Target, the cupin type-2 domain-containing protein from Gluconobacter wancherniae: MRALFVSIVALSAPALAHAQHLDASKVSVIHPKSGVDMQELLGQGAALNSARQSIARFSIAPGTEYPESYNRASEEIFIVIAGRGTVWLDGKAQSLNTGDLVKIAPGVRHKVRADANVALSFYAISAPPFRPDDYVQTH
Starting design, a nanobody (VHH) of 117 residues: EVQLVESGGGLVQPGGSLRLSCAASGGTFSSEAWGWFRQAPGKEREFVAAIRWSGGTTAYADSVKGRFTISADNSKNTAYLQMNSLKPEDTAVYYCAKFTLHMLFDWGQGTLVTVSS

Predicted starting complex, target first:
């Protein structure tokens, strides 16, 4: 499957230097659901432009659950950068601690919840890059 | 949260034109894209066109280049798909989506386009 934006990106911007460094504190925070914050860090048209993968940073408020989903084709990796929580992989719970990695193969249902008393922050990496027609929310 | 409503589908003869609309309620504008996708019976959903909210950069599937044009009116929180020179193989349910680089906000319920002689 080819990336959605591959054919048009390179010539429309003064990105001749092709940014190689990002101060994430300057990236806008998006609030896609109550208690869920995210930043788009790397990918097609992001501050770090890439056609090979996408990276977002998530912060999930204490006791909040990010809805269950799976990707049809992309492999996803979570890297826990702060806090504690739980991930379910095809319904099987696994504790998350700072520094943990989670590999999520295509088709694996996954959801994440922050612990009741502490926020959970993680990077989410998708390869190939995220596409809306690859993403299936189940709950 | 964002809700998406497609409209403008219908029955059209080959060579004809239709304009699809996708109205979003709610949502914010930072680092978002609009996309149009379609699904014919028995087939997987496929990409048709996308436009980035900022900058207006567009992308099209090869099968629709030169015939379809995506646009957006950000003040009305609405995306459009102008479909010209329609062919029977364009028959499908057309979905719009609003998404980020890692998350889909929503799919619409779809609007049926039938191209038949």
């Amino acid at each position: 499957m080819r990336a959605l934006f591959v054919s048009i990106v390179a010539l429309s911007a003064p990105a001749l230097a092709h940014a190689q460094h990002l101060d994430a504190s300057k990236v806008s925070v998006i609030h896609p659901k109550s208690g869920v914050d995210m930043q788009e860090l790397l990918g097609q048209g992001a501050a770090l432009n890439s056609a090979r993968q996408s990276i977002a940073r998530f912060s999930i408020a204490p006791g909040t659950e990010y809805p269950e989903s799976y990707n049809r084709a992309s492999e996803e990796i979570f890297i826990v950068i702060a806090g504690r929580g739980t991930v379910w992989l095809d319904g099987k719970a696994q504790s998350l601690n700072t520094g943990d990695l989670v590999k999520i193969a295509p088709g694996v249902r996954h959801k994440v919840r922050a612990d009741a008393n502490v926020a959970l922050s993680f990077y989410a990496i998708s390869a190939p890059p995220f596409r809306p027609d690859d993403y299936v929310q189940t709950h | 949260e964002v809700q998406l409503v497609e409209s403008g589908g219908g029955l059209v003869q080959p060579g004809g034109s239709l304009r699809l609309s996708c109205a979003a309620s709610g949502g914010t504008f930072s680092s978002e894209a609009w996309g149009w996708f379609r699904q014919a019976p028995g087939k997987e959903r496929e990409f048709v066109a996308a436009i980035r909210w900022s900058g207006g950069t567009t992308a099209y599937a090869d099968s629709v280049k030169g015939r379809f044009t995506i646009s957006a009116d950000n003040s009305k929180n609405t995306a459009y798909l102008q479909m010209n020179s329609l062919k029977p193989e364009d028959t499908a349910v057309y979905y719009c989506a609003k998404f980020t680089l890692h998350m889909l906000f929503d799919w619409g319920q779809g609007t049926l386009v039938t191209v038949s002689s």

Both chains are numbered sequentially, so the nanobody numbers follow no antibody scheme. The site on the target is mostly a β-sheet face. Strand residues such as Met38, Ile55, Phe58, Ala124 and Ile125 offer a greasy floor, while Glu40, Ser54 and Ser126 add polar points. Loops carrying Ile30, Pro32, Lys33 and Gln44 border it, as does a segment with Phe130 and Pro132. Nothing here was measured in a laboratory: the structures are computed, and each effect is called from a structure prediction model's own score for the interface.

The first variant carries G55I, in CDR2. It is predicted to be helpful and becomes the running best. The starting design has no reliably predicted pose, so there are no earlier contacts to compare. In the new model, Ile55 lies against the target's Gln44. A plausible reason is that isoleucine supplies a side chain where glycine has none.

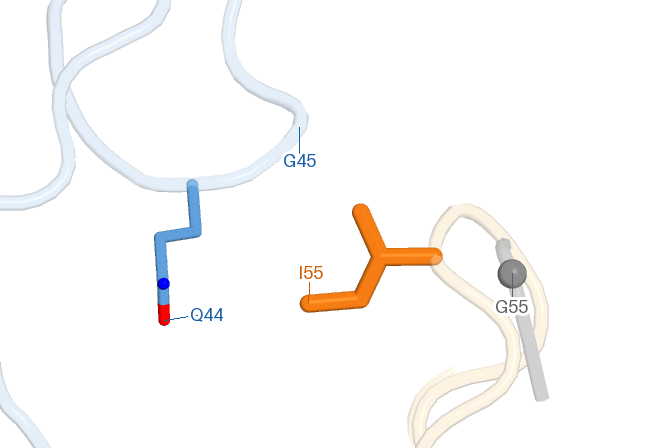
G55I beside the target's Gln44 and Gly45, with the old side chain gray, the new one orange, the target's residues blue, and the old binder laid onto the new pose. Here and below, any dashes link polar atoms that lie close in one sampled model; the description keeps to bonds found in a majority of the models.

The next variant pairs L101N with H102M in CDR3. Predicted affinity is higher, and both replacements are carried forward. Leu101 touches Glu40 and Ala46 of the target; Asn101 hydrogen-bonds to Glu40 and, through its side chain, to the backbone of Gln44. His102 gives up hydrogen bonds to Ala124 and Ser126, but Met102 covers the same greasy patch and reaches Ile125. Polar asparagine and greasy methionine each seem to match their surroundings, though the pair is not separated.

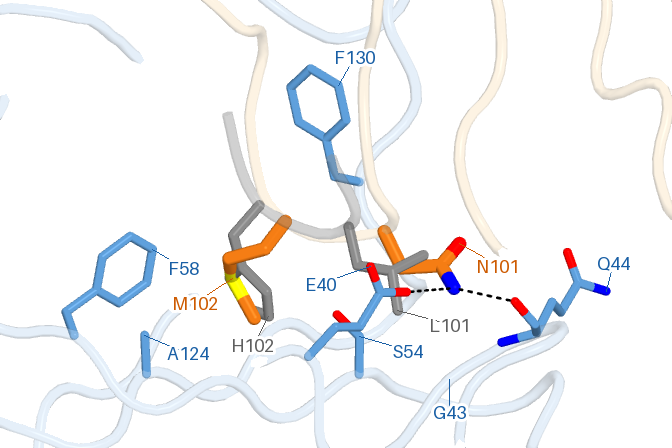
L101N and H102M, with the target's Glu40, Gly43, Gln44, Ser54, Phe58, Ala124 and Phe130.

I55Q in CDR2 and D106Y at the end of CDR3 come together. The variant is predicted to be strongly harmful, so the running best is unchanged. Gln55 still contacts the target's Gln44 and adds Gly45. Asp106 forms a salt bridge with Lys33 and a backbone pairing with Pro32; Tyr106 has only a marginal contact with His31. Losing the charge pair is a likely cost, but I55Q may contribute.

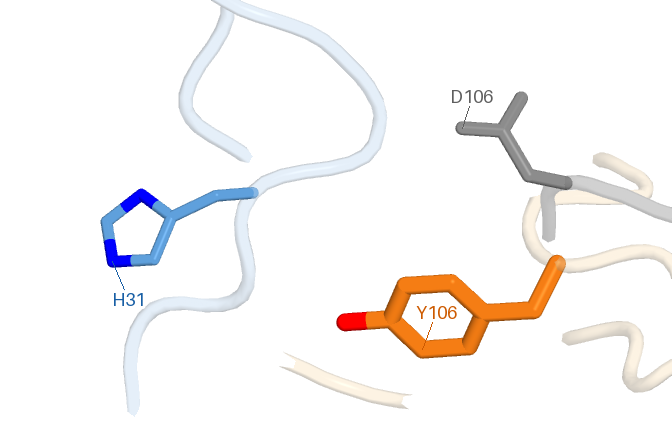
D106Y near the target's His31, with the old binder laid onto the new pose.

M103G, in the middle of CDR3, is predicted to be helpful and joins the running best. This happens despite a loss of contact: Met103 touches Pro32, Lys33, Met38, Phe58 and Tyr66, whereas Gly103 only grazes Phe130 and Tyr135. Meanwhile, the side chain of the binder's Asn101 now hydrogen-bonds to the backbones of Leu42 and Ile55 in the target. Perhaps the smaller residue lets the loop settle so that Asn101 can do this.

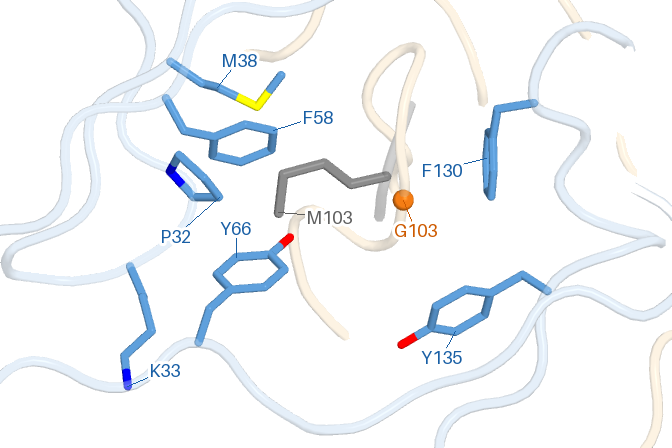
M103G, with the target's Pro32, Lys33, Met38, Phe58, Tyr66, Phe130 and Tyr135.

With R52W, in CDR2, predicted affinity is lower, and the replacement is dropped. Arg52 makes only slight contact with Gln44 and Phe130, while Trp52 lies on Gln44, Gly45 and Pro132. Elsewhere, however, the binder's Ser30 loses a hydrogen bond to Glu40, and the backbone of Asn101 loses one to the target's Ser54. Those polar losses may outweigh the added aromatic surface.

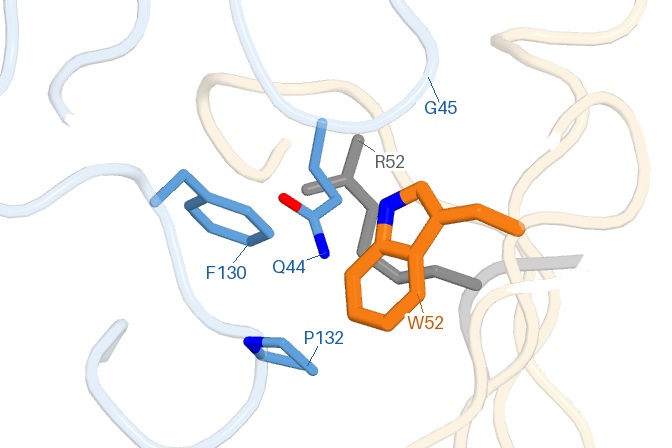
R52W, with the target's Gln44, Gly45, Phe130 and Pro132.

S54R, also in CDR2, is predicted to be harmful, and the running best stands. The binder's Ser54 lightly touches Gly45; Arg54 finds no lasting partner, and the pose shifts. The same hydrogen bonds from Ser30 and Asn101 disappear. A long, charged side chain without a partner probably brings little here.

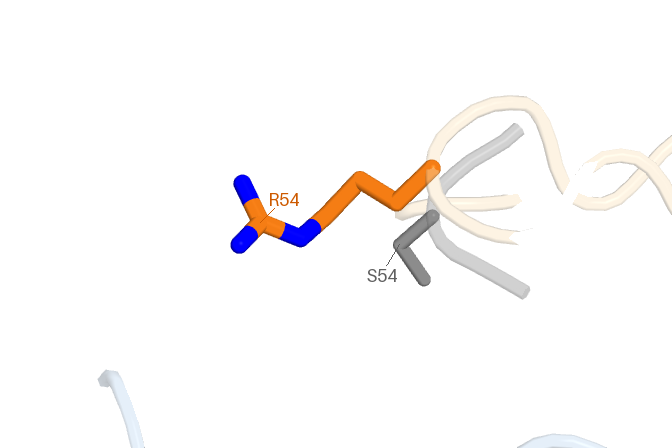
S54R, with the old binder laid onto the new pose and no target residue close enough to be drawn.

Another variant combines S31T in CDR1 with R52W and S54R. It too has lower predicted affinity and is not kept. Thr31 stays at the edge of Glu40, now also near Ile30. Trp52 contacts Gln44, Gly45 and Pro132 and hydrogen-bonds to the backbone of Gln44, yet Arg54 remains without a steady contact. The bonds from Ser30 and Asn101 are lost again, which may offset what tryptophan gains.

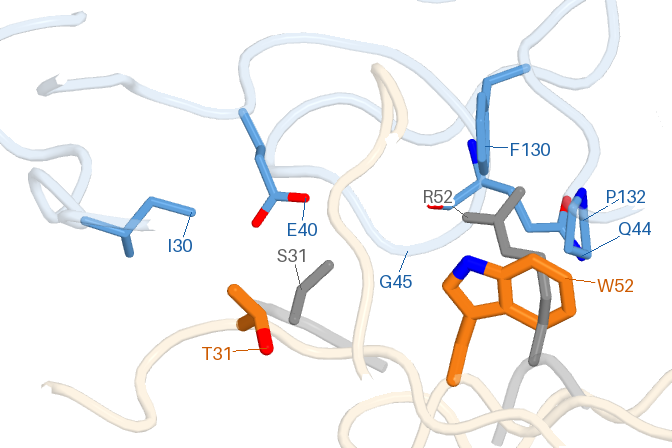
S31T and R52W, with the target's Ile30, Glu40, Gln44, Gly45, Phe130 and Pro132.

R52W and S54R return, this time with L104I in CDR3. The variant is predicted to be harmless, neither better nor worse, and the running best is retained. Trp52 rests on Pro132, and Arg54 now hydrogen-bonds to the backbone of Gly45. Residue 104 keeps its contact with Tyr135, adds Pro132, and moves its backbone hydrogen bond from Tyr66 to Tyr135. The gains and losses may cancel, but the contacts cannot apportion them.

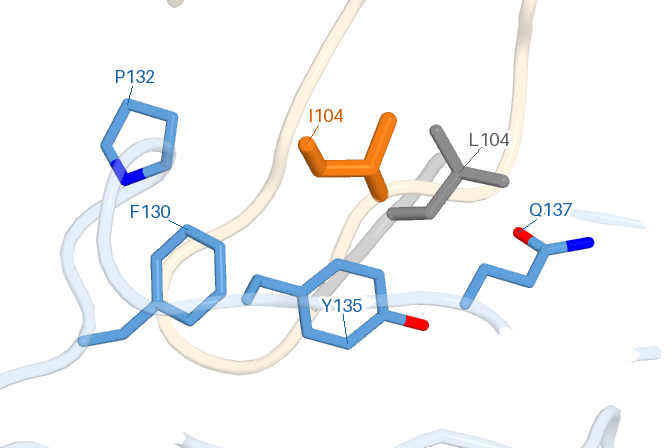
L104I, with the target's Phe130, Pro132, Tyr135 and Gln137.

G103E puts a charged side chain at the glycine in CDR3. It is predicted to be harmful and is set aside. Gly103 barely meets Phe130 and Tyr135, while Glu103 contacts and hydrogen-bonds to Tyr66. Even so, Phe105 of the binder loses its contact with Ile30. Bulk and charge appear to suit this spot less well than glycine.

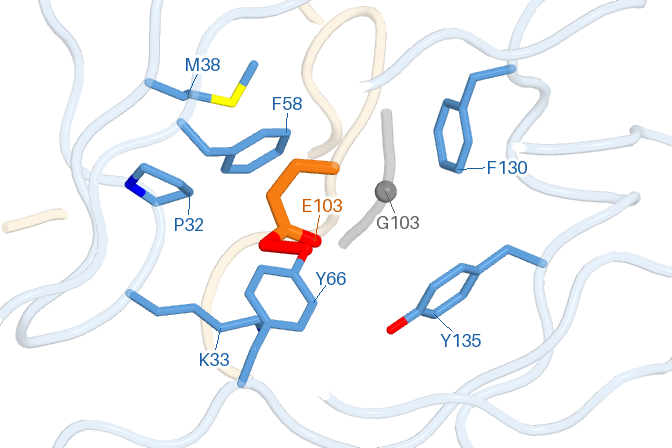
G103E, with the target's Pro32, Lys33, Met38, Phe58, Tyr66, Phe130 and Tyr135.

N101H, in CDR3, is predicted to be strongly harmful, and Asn101 stays. His101 keeps the backbone hydrogen bonds to Glu40 and the target's Ser54, and its side chain bonds to Glu40 and to the backbone of Gln44. What goes missing is the Asn101 side chain's pair of bonds to the backbones of Leu42 and Ile55. Histidine's different shape probably cannot reproduce that pair.

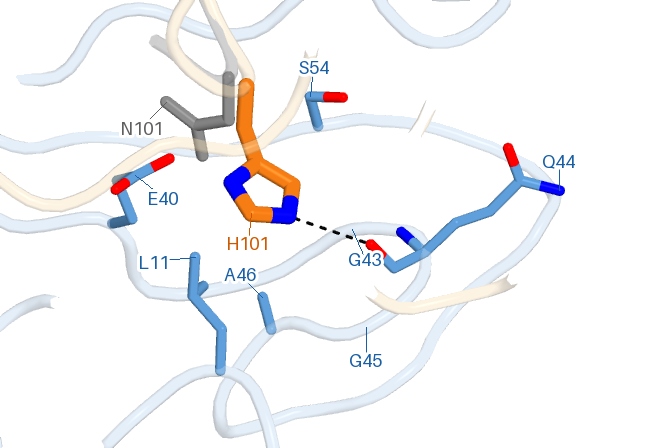
N101H, with the target's Leu11, Glu40, Gly43, Gln44, Gly45, Ala46 and Ser54.

S31R and E32Y in CDR1 arrive with N101L in CDR3. Predicted affinity is lower, and none of the three is adopted. Arg31 hydrogen-bonds to Ser28, and Tyr32 lies on Ile30 and Pro32 and bonds to the backbone of His31. Leu101 keeps only its Glu40 contacts. Its greasy side chain cannot make asparagine's hydrogen bonds, a likely cost, although the pose also shifts and the three effects are not separated.

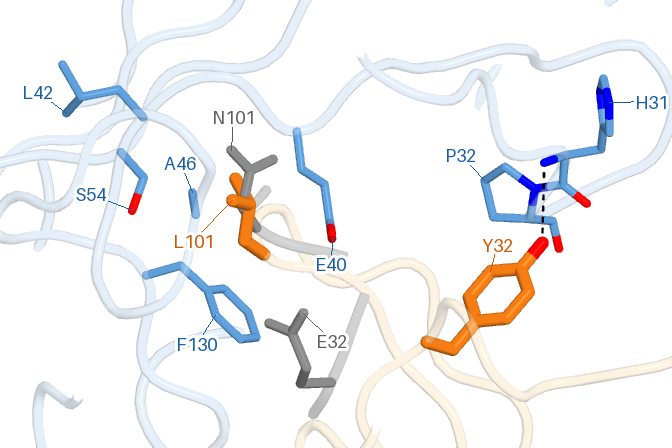
E32Y and N101L, with the target's His31, Pro32, Glu40, Leu42, Ala46, Ser54 and Phe130.

W53S in CDR2 is combined with L104I in CDR3. The variant is predicted to be helpful, and both replacements enter the running best. Neither Trp53 nor Ser53 holds a steady target contact. Ile104 stays against Tyr135, with its backbone hydrogen bond there instead of at Tyr66. The contacts do not show which replacement matters, or why the pair gains.

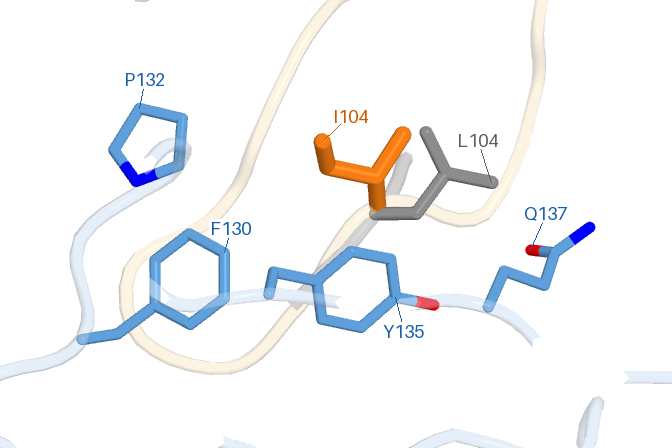
L104I, with the target's Phe130, Pro132, Tyr135 and Gln137.

T100V, in CDR3, is predicted to be strongly harmful and is rejected. Thr100 touches Met38; Val100 keeps that contact and adds Glu40. But the neighboring Asn101 loses its hydrogen bonds to Leu42 and the target's Ser54. This suggests a disturbed loop rather than a poor contact at position 100 itself.

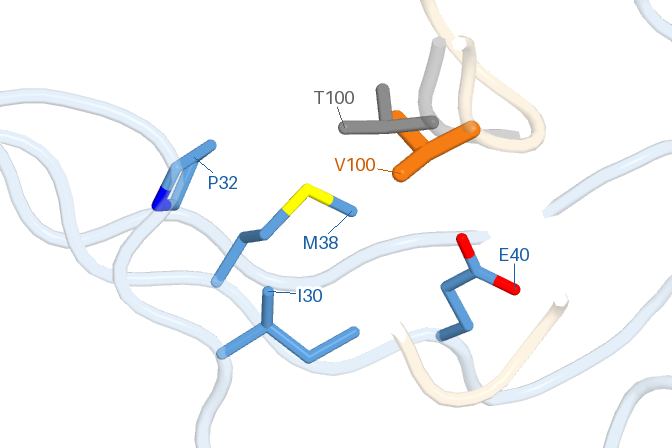
T100V, with the target's Ile30, Pro32, Met38 and Glu40.

T100W and G103L change two CDR3 positions at once. Predicted affinity is far lower, so the running best does not move. Trp100 reaches Ile30, Met38 and Glu40 and hydrogen-bonds to Glu40, while Leu103 covers Pro32, Met38 and Tyr66. Asn101 again loses a side-chain bond, this time to the backbone of Ile55. Two larger side chains may crowd the loop, but their shares are unknown.

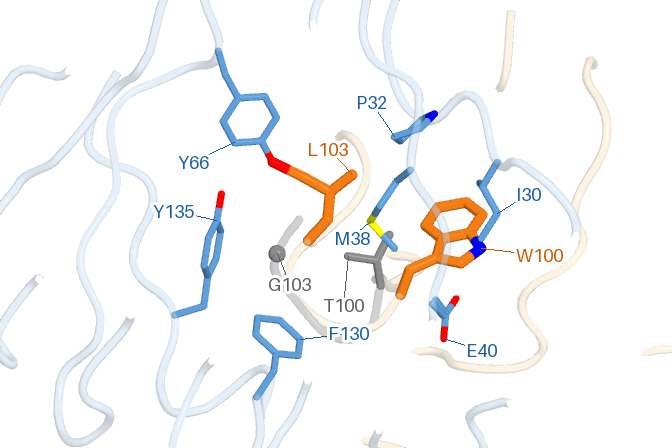
T100W and G103L, with the target's Ile30, Pro32, Met38, Glu40, Tyr66, Phe130 and Tyr135.

S31N in CDR1 is joined by N101Y and I104F in CDR3. The variant is predicted to be strongly harmful, and nothing is carried over. Asn31 has no steady contact. Tyr101 leaves all of asparagine's partners for Phe130, and Phe104 spreads over Pro32, Lys33, Val36, Phe58, Tyr66 and Pro67. The pose shifts; the larger aromatic groups may force this, though no single replacement can be blamed.

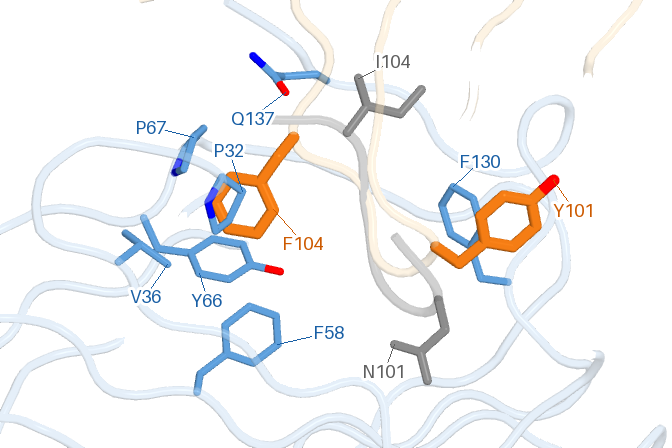
N101Y and I104F, with the target's Pro32, Val36, Phe58, Tyr66, Pro67, Phe130 and Gln137.

N101Y comes back with M102F beside it. Again predicted affinity is far lower, and the running best holds. Phe102 touches everything Met102 does and gains a backbone hydrogen bond to Tyr66. Tyr101 contacts more residues than Asn101, yet its side chain bonds to the backbones of Gln44 and Ala46 instead of Leu42 and Ile55. Losing asparagine's particular bonds is the likelier problem, but M102F is not cleared.

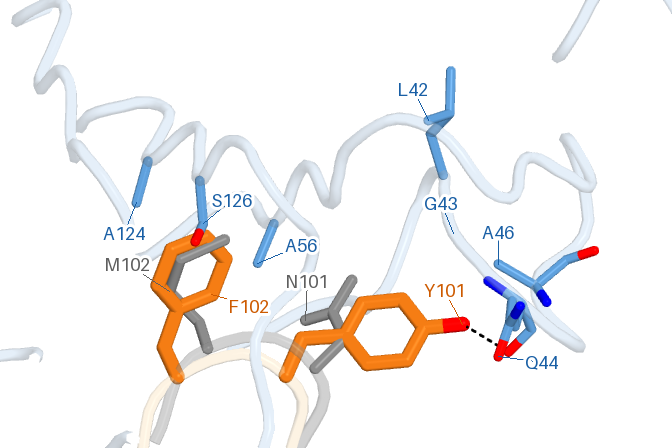
N101Y and M102F, with the target's Leu42, Gly43, Gln44, Ala46, Ala56, Ala124 and Ser126.

A33N in CDR1 joins R52W and S54R in CDR2. This variant is predicted to be helpful, and all three replacements become part of the running best. Asn33 comes near Glu40, which Ala33 does not. Trp52 gives up Arg52's hydrogen bond to the backbone of Phe130 but lies on Gln44, Arg131 and Pro132. Arg54 skims Ala13, Leu16 and Gly45. Tryptophan's broad surface suits proline, but it also met Pro132 in variants that did not improve, so the benefit probably depends on the accompanying residues.

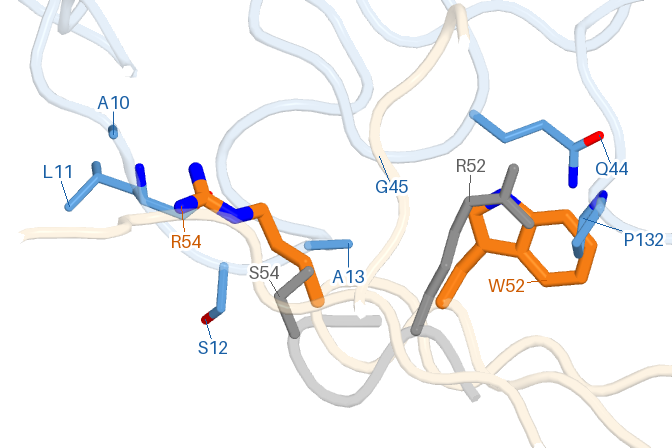
R52W and S54R, with the target's Ala10, Leu11, Ser12, Ala13, Gln44, Gly45 and Pro132.

F29S, in CDR1, is predicted to be harmless, with no real change, and Phe29 is retained. Phe29 lies on Ile30; Ser29 instead hydrogen-bonds to the backbone of Val29. A polar bond seems to replace a greasy contact at little net cost.

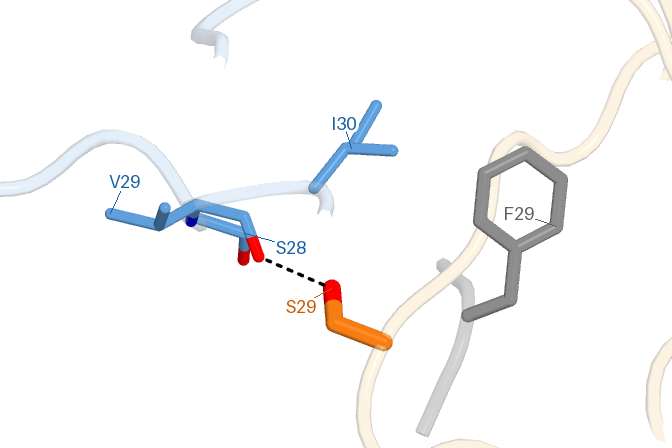
F29S, with the target's Ser28, Val29 and Ile30.

The overall best is therefore the variant that added A33N, R52W and S54R, with a predicted affinity far above the starting design's and a confidently modelled interface.

Final design: EVQLVESGGGLVQPGGSLRLSCAASGGTFSSENWGWFRQAPGKEREFVAAIWSRIGTTAYADSVKGRFTISADNSKNTAYLQMNSLKPEDTAVYYCAKFTNMGIFDWGQGTLVTVSS

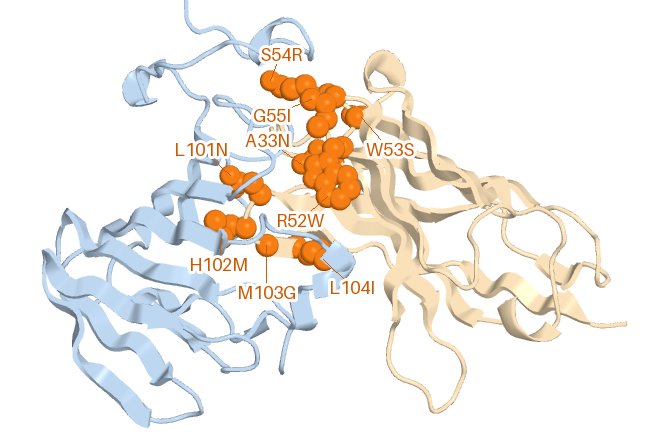
The whole final complex, with the target pale blue, the binder pale orange, and the side chains that differ from the starting design as orange spheres.

For this target, the predictions favor a CDR3-centered interface. Position 101 wants asparagine, whose side chain bonds to the backbones of Leu42 and Ile55; histidine alone is strongly disfavored, and leucine and tyrosine fare badly in company. Position 102 suits a flexible, greasy side chain over Ile55, Phe58 and Ala124, with phenylalanine unresolved. Glycine is favored at 103 over methionine or glutamate, and threonine at 100 over valine. Isoleucine at 104 appears in improved designs, but its own effect is not isolated. Keeping Asp106 opposite Lys33 looks prudent, though its loss was modelled only alongside I55Q. In CDR2, isoleucine at 55 is favored over glycine, while tryptophan at 52 helps only in some combinations. Phe37, Phe47 and Phe99 gather around Pro132 and went untested. Above all, avoid trading Asn101's bonds for sheer contact area.